Student: What is the target, and where does the binder sit?

Tutor: It is an NlpC/P60 domain-containing protein from Aureispira, possibly just one domain. A nanobody sits on a patch of loops, strands and helix. All structures and binding changes here are computed predictions, not observations.

Student: Here is the target: MQKSTVNLFVLLISSLLFFNSCQTTRSTSTSTKYKKVSAETALRQGLIKDAEKYKGIKYKYAGKDPKGFDCSGFTYYVCSKHDIKLSGNSGSQSKQGTEVPISKVKPGDLLFFGRNGRAGKIQHVGIVYKNTSEGLYMIHSSSKRGIVIDNVTSSKYWKPRLLFAKTVLDLKGKS

And the starting nanobody, numbered sequentially like the target: EVQLVESGGGLVQAGGSLRLSCVASGITNFGGTMAWYRQPPGNERDWVATINEFGTDYADSVKGRFTVSRDNAKNTLYLQMNSLEPEDTATYYCWDFARSIWGQGTLVTVSS

The predicted pose of the binder on its target:
């Protein structure tokens, strides 16, 4: 709480909270130190922080809790912690939310995977972990390795299977 | 609502070229993965080519002869087909993976 330098108003009784107000925090360091974080960015960071807690949890067919996850059970569980209700399987999840161009995905967006020869078939889903010049990373439930972070753009397996991406943040608070 | 409409099909002799177009209407974001499929007479739909923001990929049977591209400003997907063979005869469809929709198709007939 910033205590304004209210030296001239410290004695005003009509401003009782003003008397109790925090002073302006002033430092000899630059005023440009602070970054403002939007509510959206904070939500995305929270989603990823929660997802990271489950690294190493084993894959379990139809699993939707920390006893074991399948791919869509993991997205379902992490998003539910943030009041975002997803369907129980990857195919249905792929129809929720709003499409985002793959180049513009942000942490917390969903990536949907399948094979080119199988139009309409969604085979896997992961959560965007980061999207930088070094690559597009996802956190997901791998059938062999459990919850892991993988680089999609350098993966000979995942890159050709990446079909599209969705933001599901617009589902927050809706049931 | 989103609709995909293919055009550019027709009759062409072997060795010839055609350029197909797929115009998307009702879309505000055209940057997702799109594909061309084809259905030869009496057969199932076969994948031909895919384009997304990472690049393109092709079925082995069309590599070097077909080129997929798109113009995001016009919401249009293209398939340039060169060195056409009778085996390329099919109805060609565009497909939008994110929306799970097909176009109505455009017929390509390659005569020997």
């Amino acid at each position: 709480m910033q205590k304004s330098t209210v030296n001239l108003f410290v004695l005003l009784i009509s401003s009782l909270l003003f008397f109790n107000s925090c002073q302006t925090t002033r430092s000899t360091s630059t005023s440009t130190k602070y970054k403002k974080v939007s509510a959206e960015t904070a939500l995305r960071q929270g989603l990823i922080k929660d997802a990271e807690k489950y690294k190493g949890i084993k894959y379990k067919y139809a699993g939707k809790d920390p006893k074991g996850f399948d791919c869509s059970g993991f997205t379902y569980y992490v998003c539910s912690k943030h009041d975002i209700k997803l369907s129980g399987n990857s195919g249905s999840q792929s129809k929720q939310g709003t499409e985002v161009p793959i180049s513009k995905v942000k942490p917390g967006d969903l990536l949907f995977f399948g094979r080119n020869g199988r139009a309409g078939k969604i085979q896997h889903v992961g959560i965007v972990y980061k999207n930088t010049s070094e690559g597009l990373y996802m956190i997901h439930s791998s059938s062999k390795r459990g919850i892991v972070i993988d680089n999609v753009t350098s993966s000979k397996y995942w890159k050709p299977r990446l079909l599209f991406a969705k933001t599901v943040l617009d589902l927050k608070g809706k049931s | 609502e989103v609709q995909l409409v293919e055009s550019g099909g027709g009759l062409v002799q072997a060795g010839g070229s055609l350029r197909l177009s797929c115009v998307a209407s009702g879309i505000t974001n055209f940057g997702g993965t799109m594909a061309w499929y084809r259905q030869p007479p009496g057969n199932e739909r076969d994948w031909v080519a895919t384009i997304n923001e990472f690049g393109t990929d092709y079925a082995d049977s069309v590599k070097g002869r077909f080129t997929v591209s798109r113009d995001n400003a016009k919401n249009t997907l293209y398939l340039q087909m060169n060195s056409l063979e009778p085996e390329d005869t099919a109805t060609y469809y565009c497909w939008d993976f994110a929306r799970s929709i097909w176009g109505q198709g455009t017929l390509v007939t390659v005569s020997s």

Could G32Y give the binder a tighter hold?

Tutor: Yes, a much tighter predicted hold. Gly32, in CDR1, only grazes target Glu99. Tyr32 lies against target Glu99, Val100 and Pro101, and its backbone hydrogen-bonds to Glu99. The ring probably covers surface that glycine leaves bare. This variant becomes the reference, our best so far.

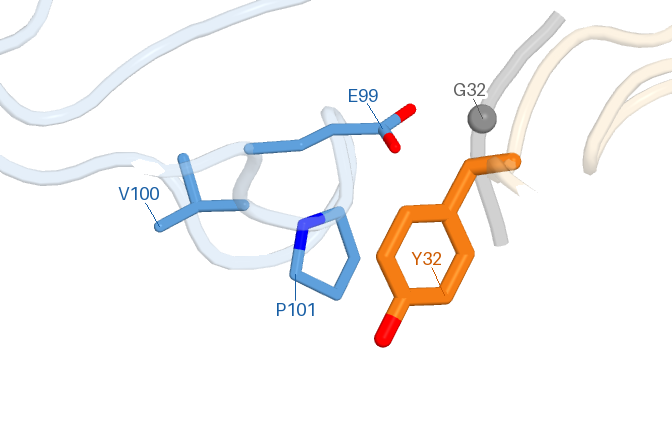
G32Y beside target Glu99, Val100 and Pro101, with the old side chain gray, the new one orange and target residues blue. These views use one predicted model apiece and draw its polar contacts as dashes; only those that persist from model to model count as bonds in the text.

Student: Is G31S with Y32P and F54W a gain or a loss?

Tutor: Seemingly a large loss, as modelled. In CDR2, Trp54 reaches more target residues than Phe54, including Leu136 and Leu162, while Ser31 adds nothing. Pro32 gives up the backbone bond to target Glu99, plausibly because proline has no amide hydrogen, but no swap is isolated.

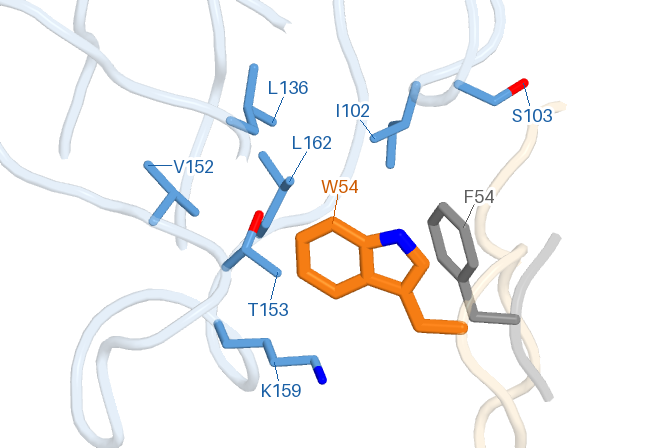
F54W among target Ile102, Leu136, Val152, Lys159 and Leu162.

Student: If I introduce N29I, does binding go down?

Tutor: Yes, predicted binding drops sharply. Neither residue at this CDR1 position steadily touches the target, so the effect looks indirect. Binder Tyr32 loses its bond to target Glu99, while binder Gly31 gains one to target Ile102.

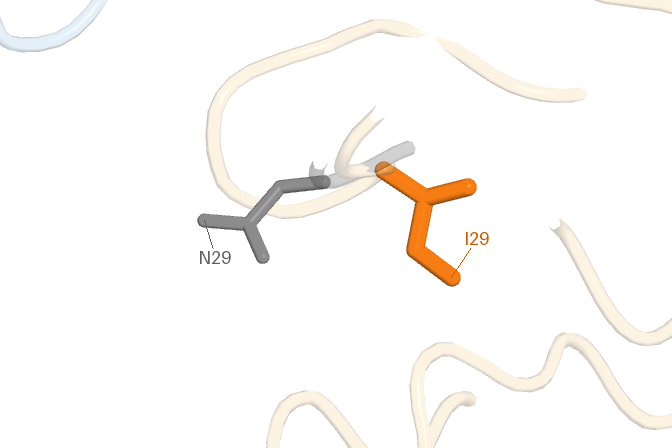
N29I, with the old binder laid onto the new pose and no target residue close enough to draw.

Student: Would Y32H, F97Y and A98W improve our hit?

Tutor: No, a major predicted setback, with no reliable placement of the binder. In the reference, CDR3's Phe97 and Ala98 both rest on target Phe164. Tryptophan might crowd that spot, though that is conjecture.

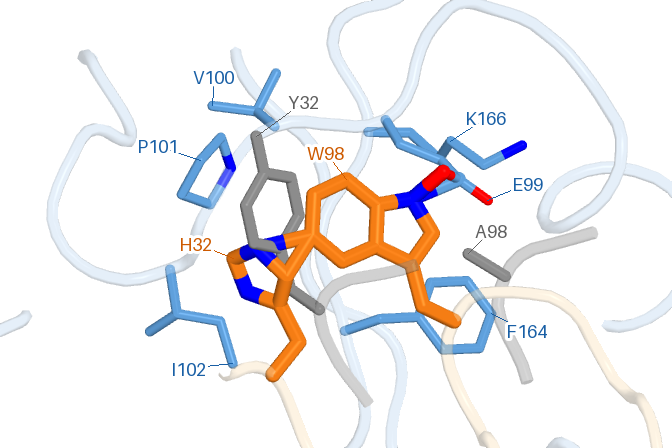
A98W and Y32H near target Glu99, Pro101 and Phe164.

Student: Do G31Q, Y32Q, F97V and S100M compromise binding?

Tutor: Yes, severely in the prediction, and the pose is again uncertain. Removing the rings that cover target Pro101 and Leu163 may be costly, but the blame cannot be divided.

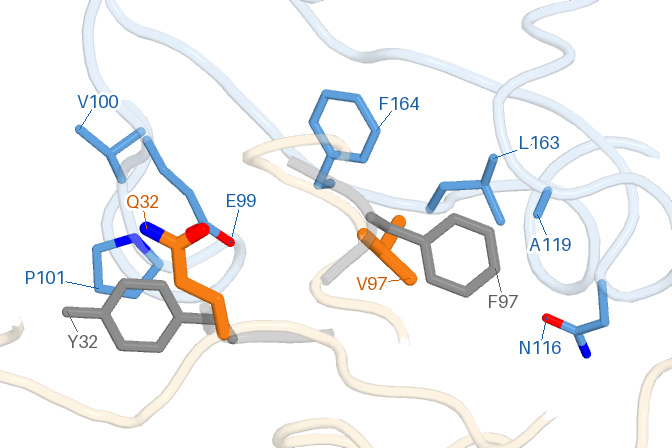
F97V and Y32Q, laid onto the earlier design's pose, near target Pro101, Leu163 and Phe164.

Student: Could E53P, D57S, F97Y and R99H tighten the hold?

Tutor: Yes, the computed hold is tighter, and the pose shifts. Binder His99 hydrogen-bonds to target Glu99, which Arg99 only brushed. Tyr97 stays on target Leu163. In CDR2, Pro53 keeps touching target Ile102 but forfeits glutamate's hydrogen bonds, and Ser57 loses the bond to target Asn116. Binder Gly31 now pairs backbones with Ile102, and Tyr32 moves onto target Phe164. All four swaps enter the reference, sharing the credit.

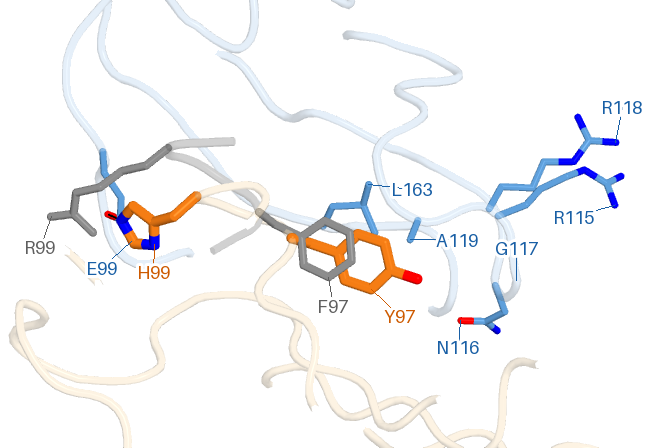
F97Y and R99H near target Glu99, Asn116, Ala119 and Leu163.

Student: Are G31V, Y32V, F54I and S57L a gain or a loss?

Tutor: Seemingly a heavy loss, with no trustworthy modelled pose. The reference's Phe54 nestles among target Ile102, Leu136, Thr153, Lys159 and Leu162. Isoleucine may fill that largely greasy pocket poorly, though the other swaps could matter as much.

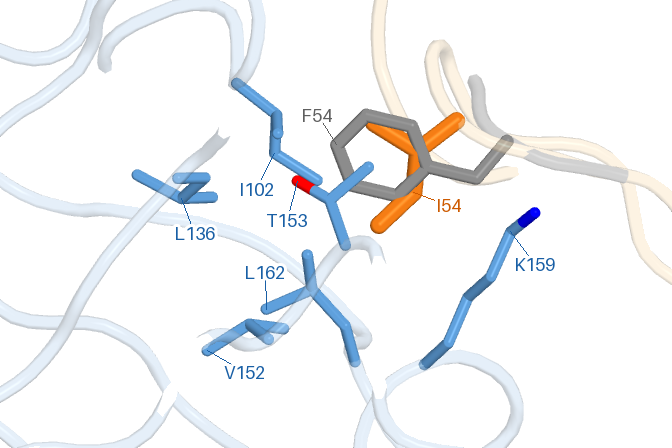
F54I near target Ile102, Leu136, Lys159 and Leu162.

Student: With G31L, Y32I, W95Q and Y97F, does binding go down?

Tutor: Yes, predicted binding falls steeply, and the binder's position is unclear. The swaps remove Tyr32's ring from target Phe164 and Trp95's from target Ala119 and Gly120, so lost packing is one possible cause.

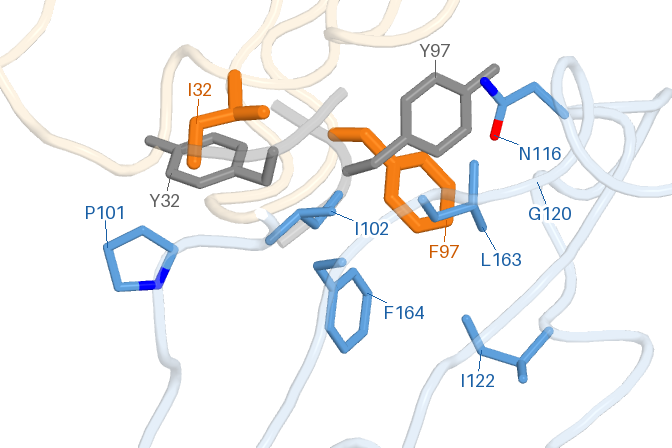
Y97F and Y32I near target Pro101, Asn116, Leu163 and Phe164.

Student: Would Y32A, F54N, W95F and H99R be an improvement?

Tutor: No, a large computed setback. Binder Arg99 forms a salt bridge with target Glu99, and Ala32 still touches target Phe164. But polar Asn54 keeps only target Lys159 from its pocket, Phe95 lets go of target Gly120, and backbone bonds from binder Gly31 and Thr33 vanish. The salt bridge apparently cannot compensate.

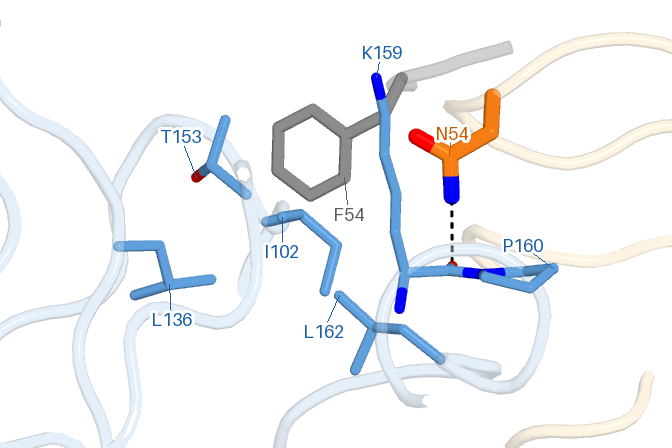
F54N near target Ile102, Leu136, Lys159 and Leu162.

Student: Do G31Y, W95F and H99F compromise binding?

Tutor: Yes, the prediction is weaker. Phe95 preserves tryptophan's contacts. Tyr31 trades the backbone bond to target Ile102 for packing against target Pro101. Phe99 lacks a polar group to offer target Glu99 and makes no lasting contact, so the lost hydrogen bonds may be the cost.

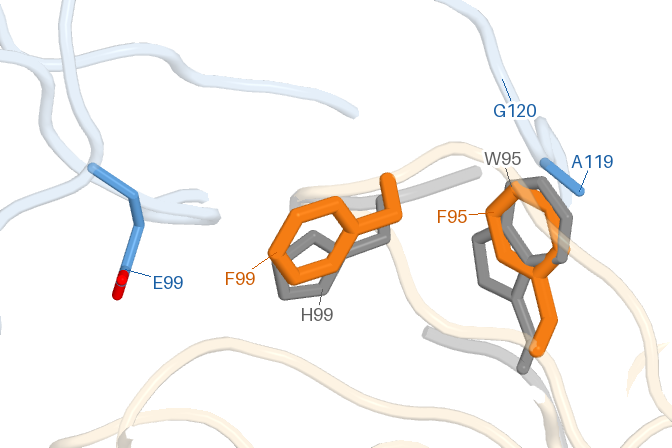
W95F and H99F near target Glu99, Ala119 and Gly120.

Student: Could N29I, M34I and S100K tighten the hold?

Tutor: Yes, a tighter hold is predicted, and all three join the reference. Neither isoleucine steadily touches the target, and Lys100 merely skims target Phe164. Elsewhere, binder Tyr32 leaves Phe164 to bond with target Glu99 and cover Pro101, while framework Trp47 bonds to target Asn116. Indirect loop adjustment is plausible. N29I fared badly alone earlier, so either context changes its effect or its companions outweigh it.

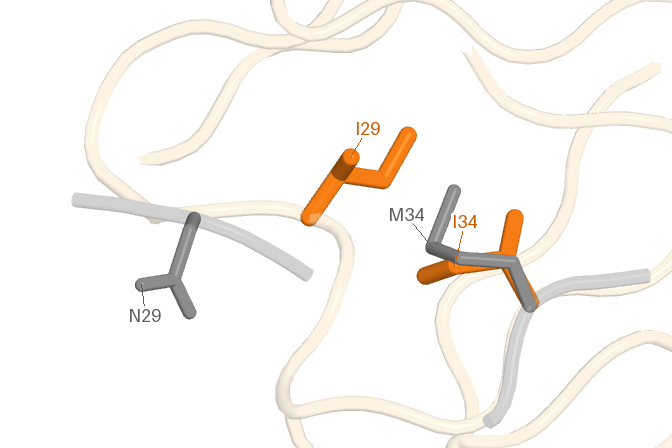
N29I and M34I, with the old binder laid onto the new pose and no target residue near enough to draw.

Student: Are G31L, Y32F and Y97F a gain or a loss?

Tutor: Seemingly a large loss, by the prediction. Leu31 keeps the backbone bond to target Ile102, and both rings retain much of their packing. However, Tyr32's bond to target Glu99 and the one Tyr97 now makes to target Asn116 disappear. That suggests the hydroxyls matter, although Leu31 could contribute.

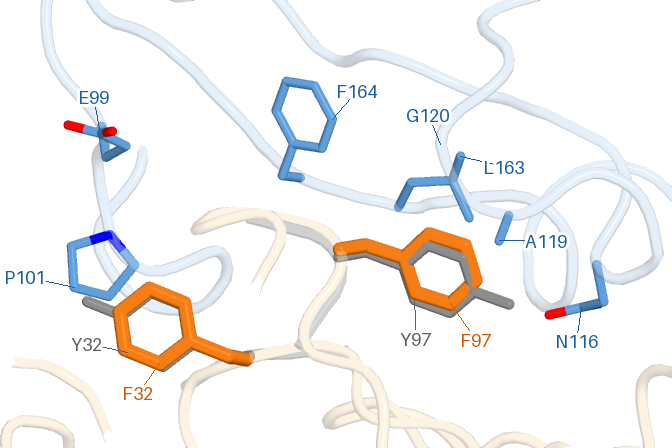
Y97F and Y32F near target Glu99, Pro101, Asn116 and Leu163.

Student: If I introduce F30L, G31K, F54L and H99R, does binding go down?

Tutor: Yes, modelled binding drops greatly. Leu30 leaves target Ser103, Lys31 loses the bond to target Ile102, and Leu54 no longer reaches Ile102, Leu136 or Thr153. The smaller side chains probably leave gaps, and binder Arg99's salt bridge to target Glu99 again brings no rescue.

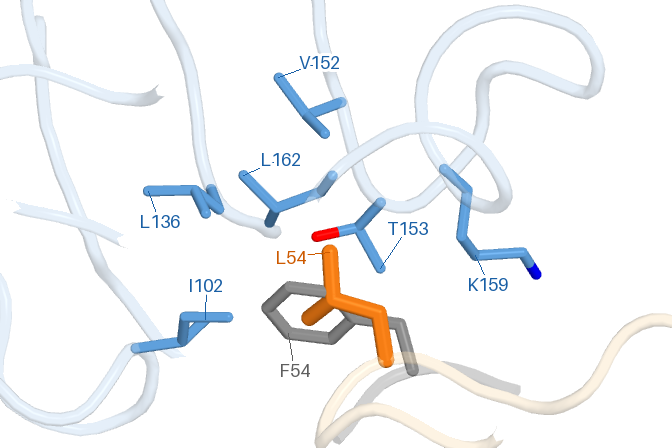
F54L among target Ile102, Leu136, Val152, Lys159 and Leu162.

Student: Would F30W, N52S and P53N improve our hit?

Tutor: No, a big predicted setback. Trp30 meets target Ser103 as phenylalanine does. Ser52, perhaps too short, loses asparagine's bond to the backbone of target Lys159, and Asn53 only brushes target Ile102, where proline sits snugly. Binder Thr33 also loses its bond to target Leu162.

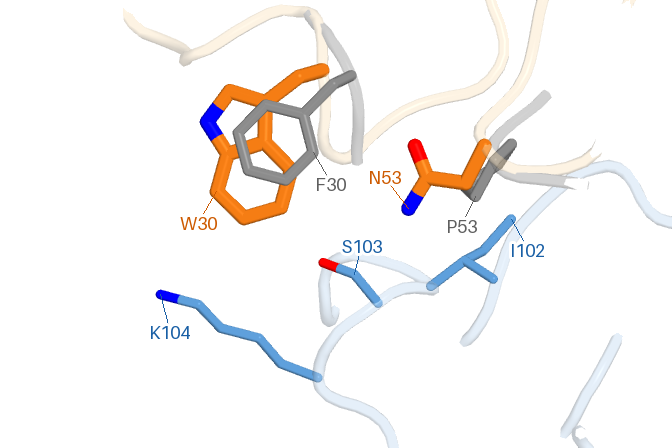
P53N and F30W near target Ile102, Ser103 and Lys104.

Student: Does Y32T compromise binding?

Tutor: Yes, badly, in the prediction. Thr32 makes no stable contact, surrendering target Glu99 and Pro101, and binder Trp47 and Tyr97 lose their bonds to target Asn116. A hydroxyl alone seems insufficient without tyrosine's reach and flat ring.

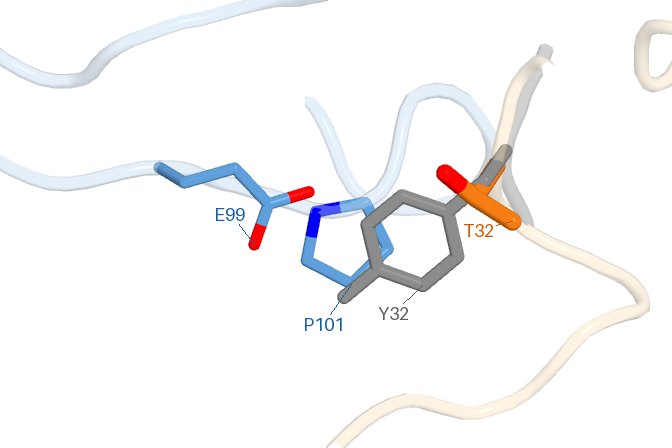
Y32T beside target Glu99 and Pro101.

Student: Which design comes out best?

Tutor: The one carrying N29I, G32Y, M34I, E53P, D57S, F97Y, R99H and S100K. It is predicted to bind far better than the start, with a confidently modelled interface.

Its sequence is: EVQLVESGGGLVQAGGSLRLSCVASGITIFGYTIAWYRQPPGNERDWVATINPFGTSYADSVKGRFTVSRDNAKNTLYLQMNSLEPEDTATYYCWDYAHKIWGQGTLVTVSS

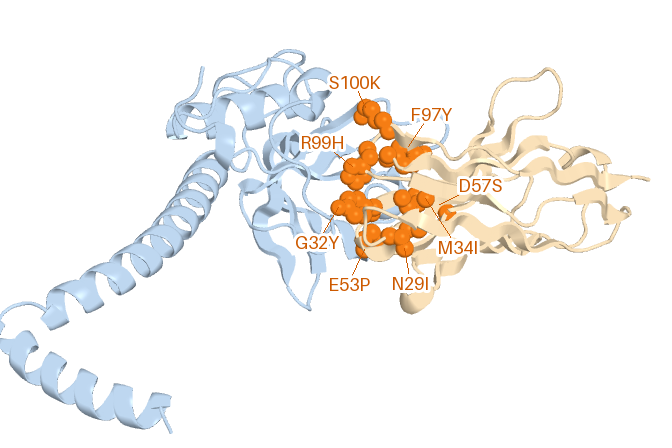
The final complex, target pale blue and binder pale orange, with side chains that differ from the start as orange spheres.

Student: What does this target want from a binder?

Tutor: The predictions most clearly favor tyrosine at binder position 32, covering target Pro101 and bonding to Glu99. With evidence only from combined swaps, they also favor Gly31 beside target Ile102's backbone, Pro53 against Ile102, Phe54 in the Leu136 and Leu162 pocket, Trp95 on Ala119, Tyr97 between Asn116 and Leu163, and His99 against Glu99. Binder Thr33 and Asn52 supply bonds to the target's backbone, while framework Tyr37 and Trp47, with Thr50, hold the target's Asn116 loop.

The predictions argue against shrinking the rings at 32 and 54, stripping the tyrosine hydroxyls or enlarging Gly31. They also caution against counting on a salt bridge to replace lost packing, or assuming that residues away from the target are free to change.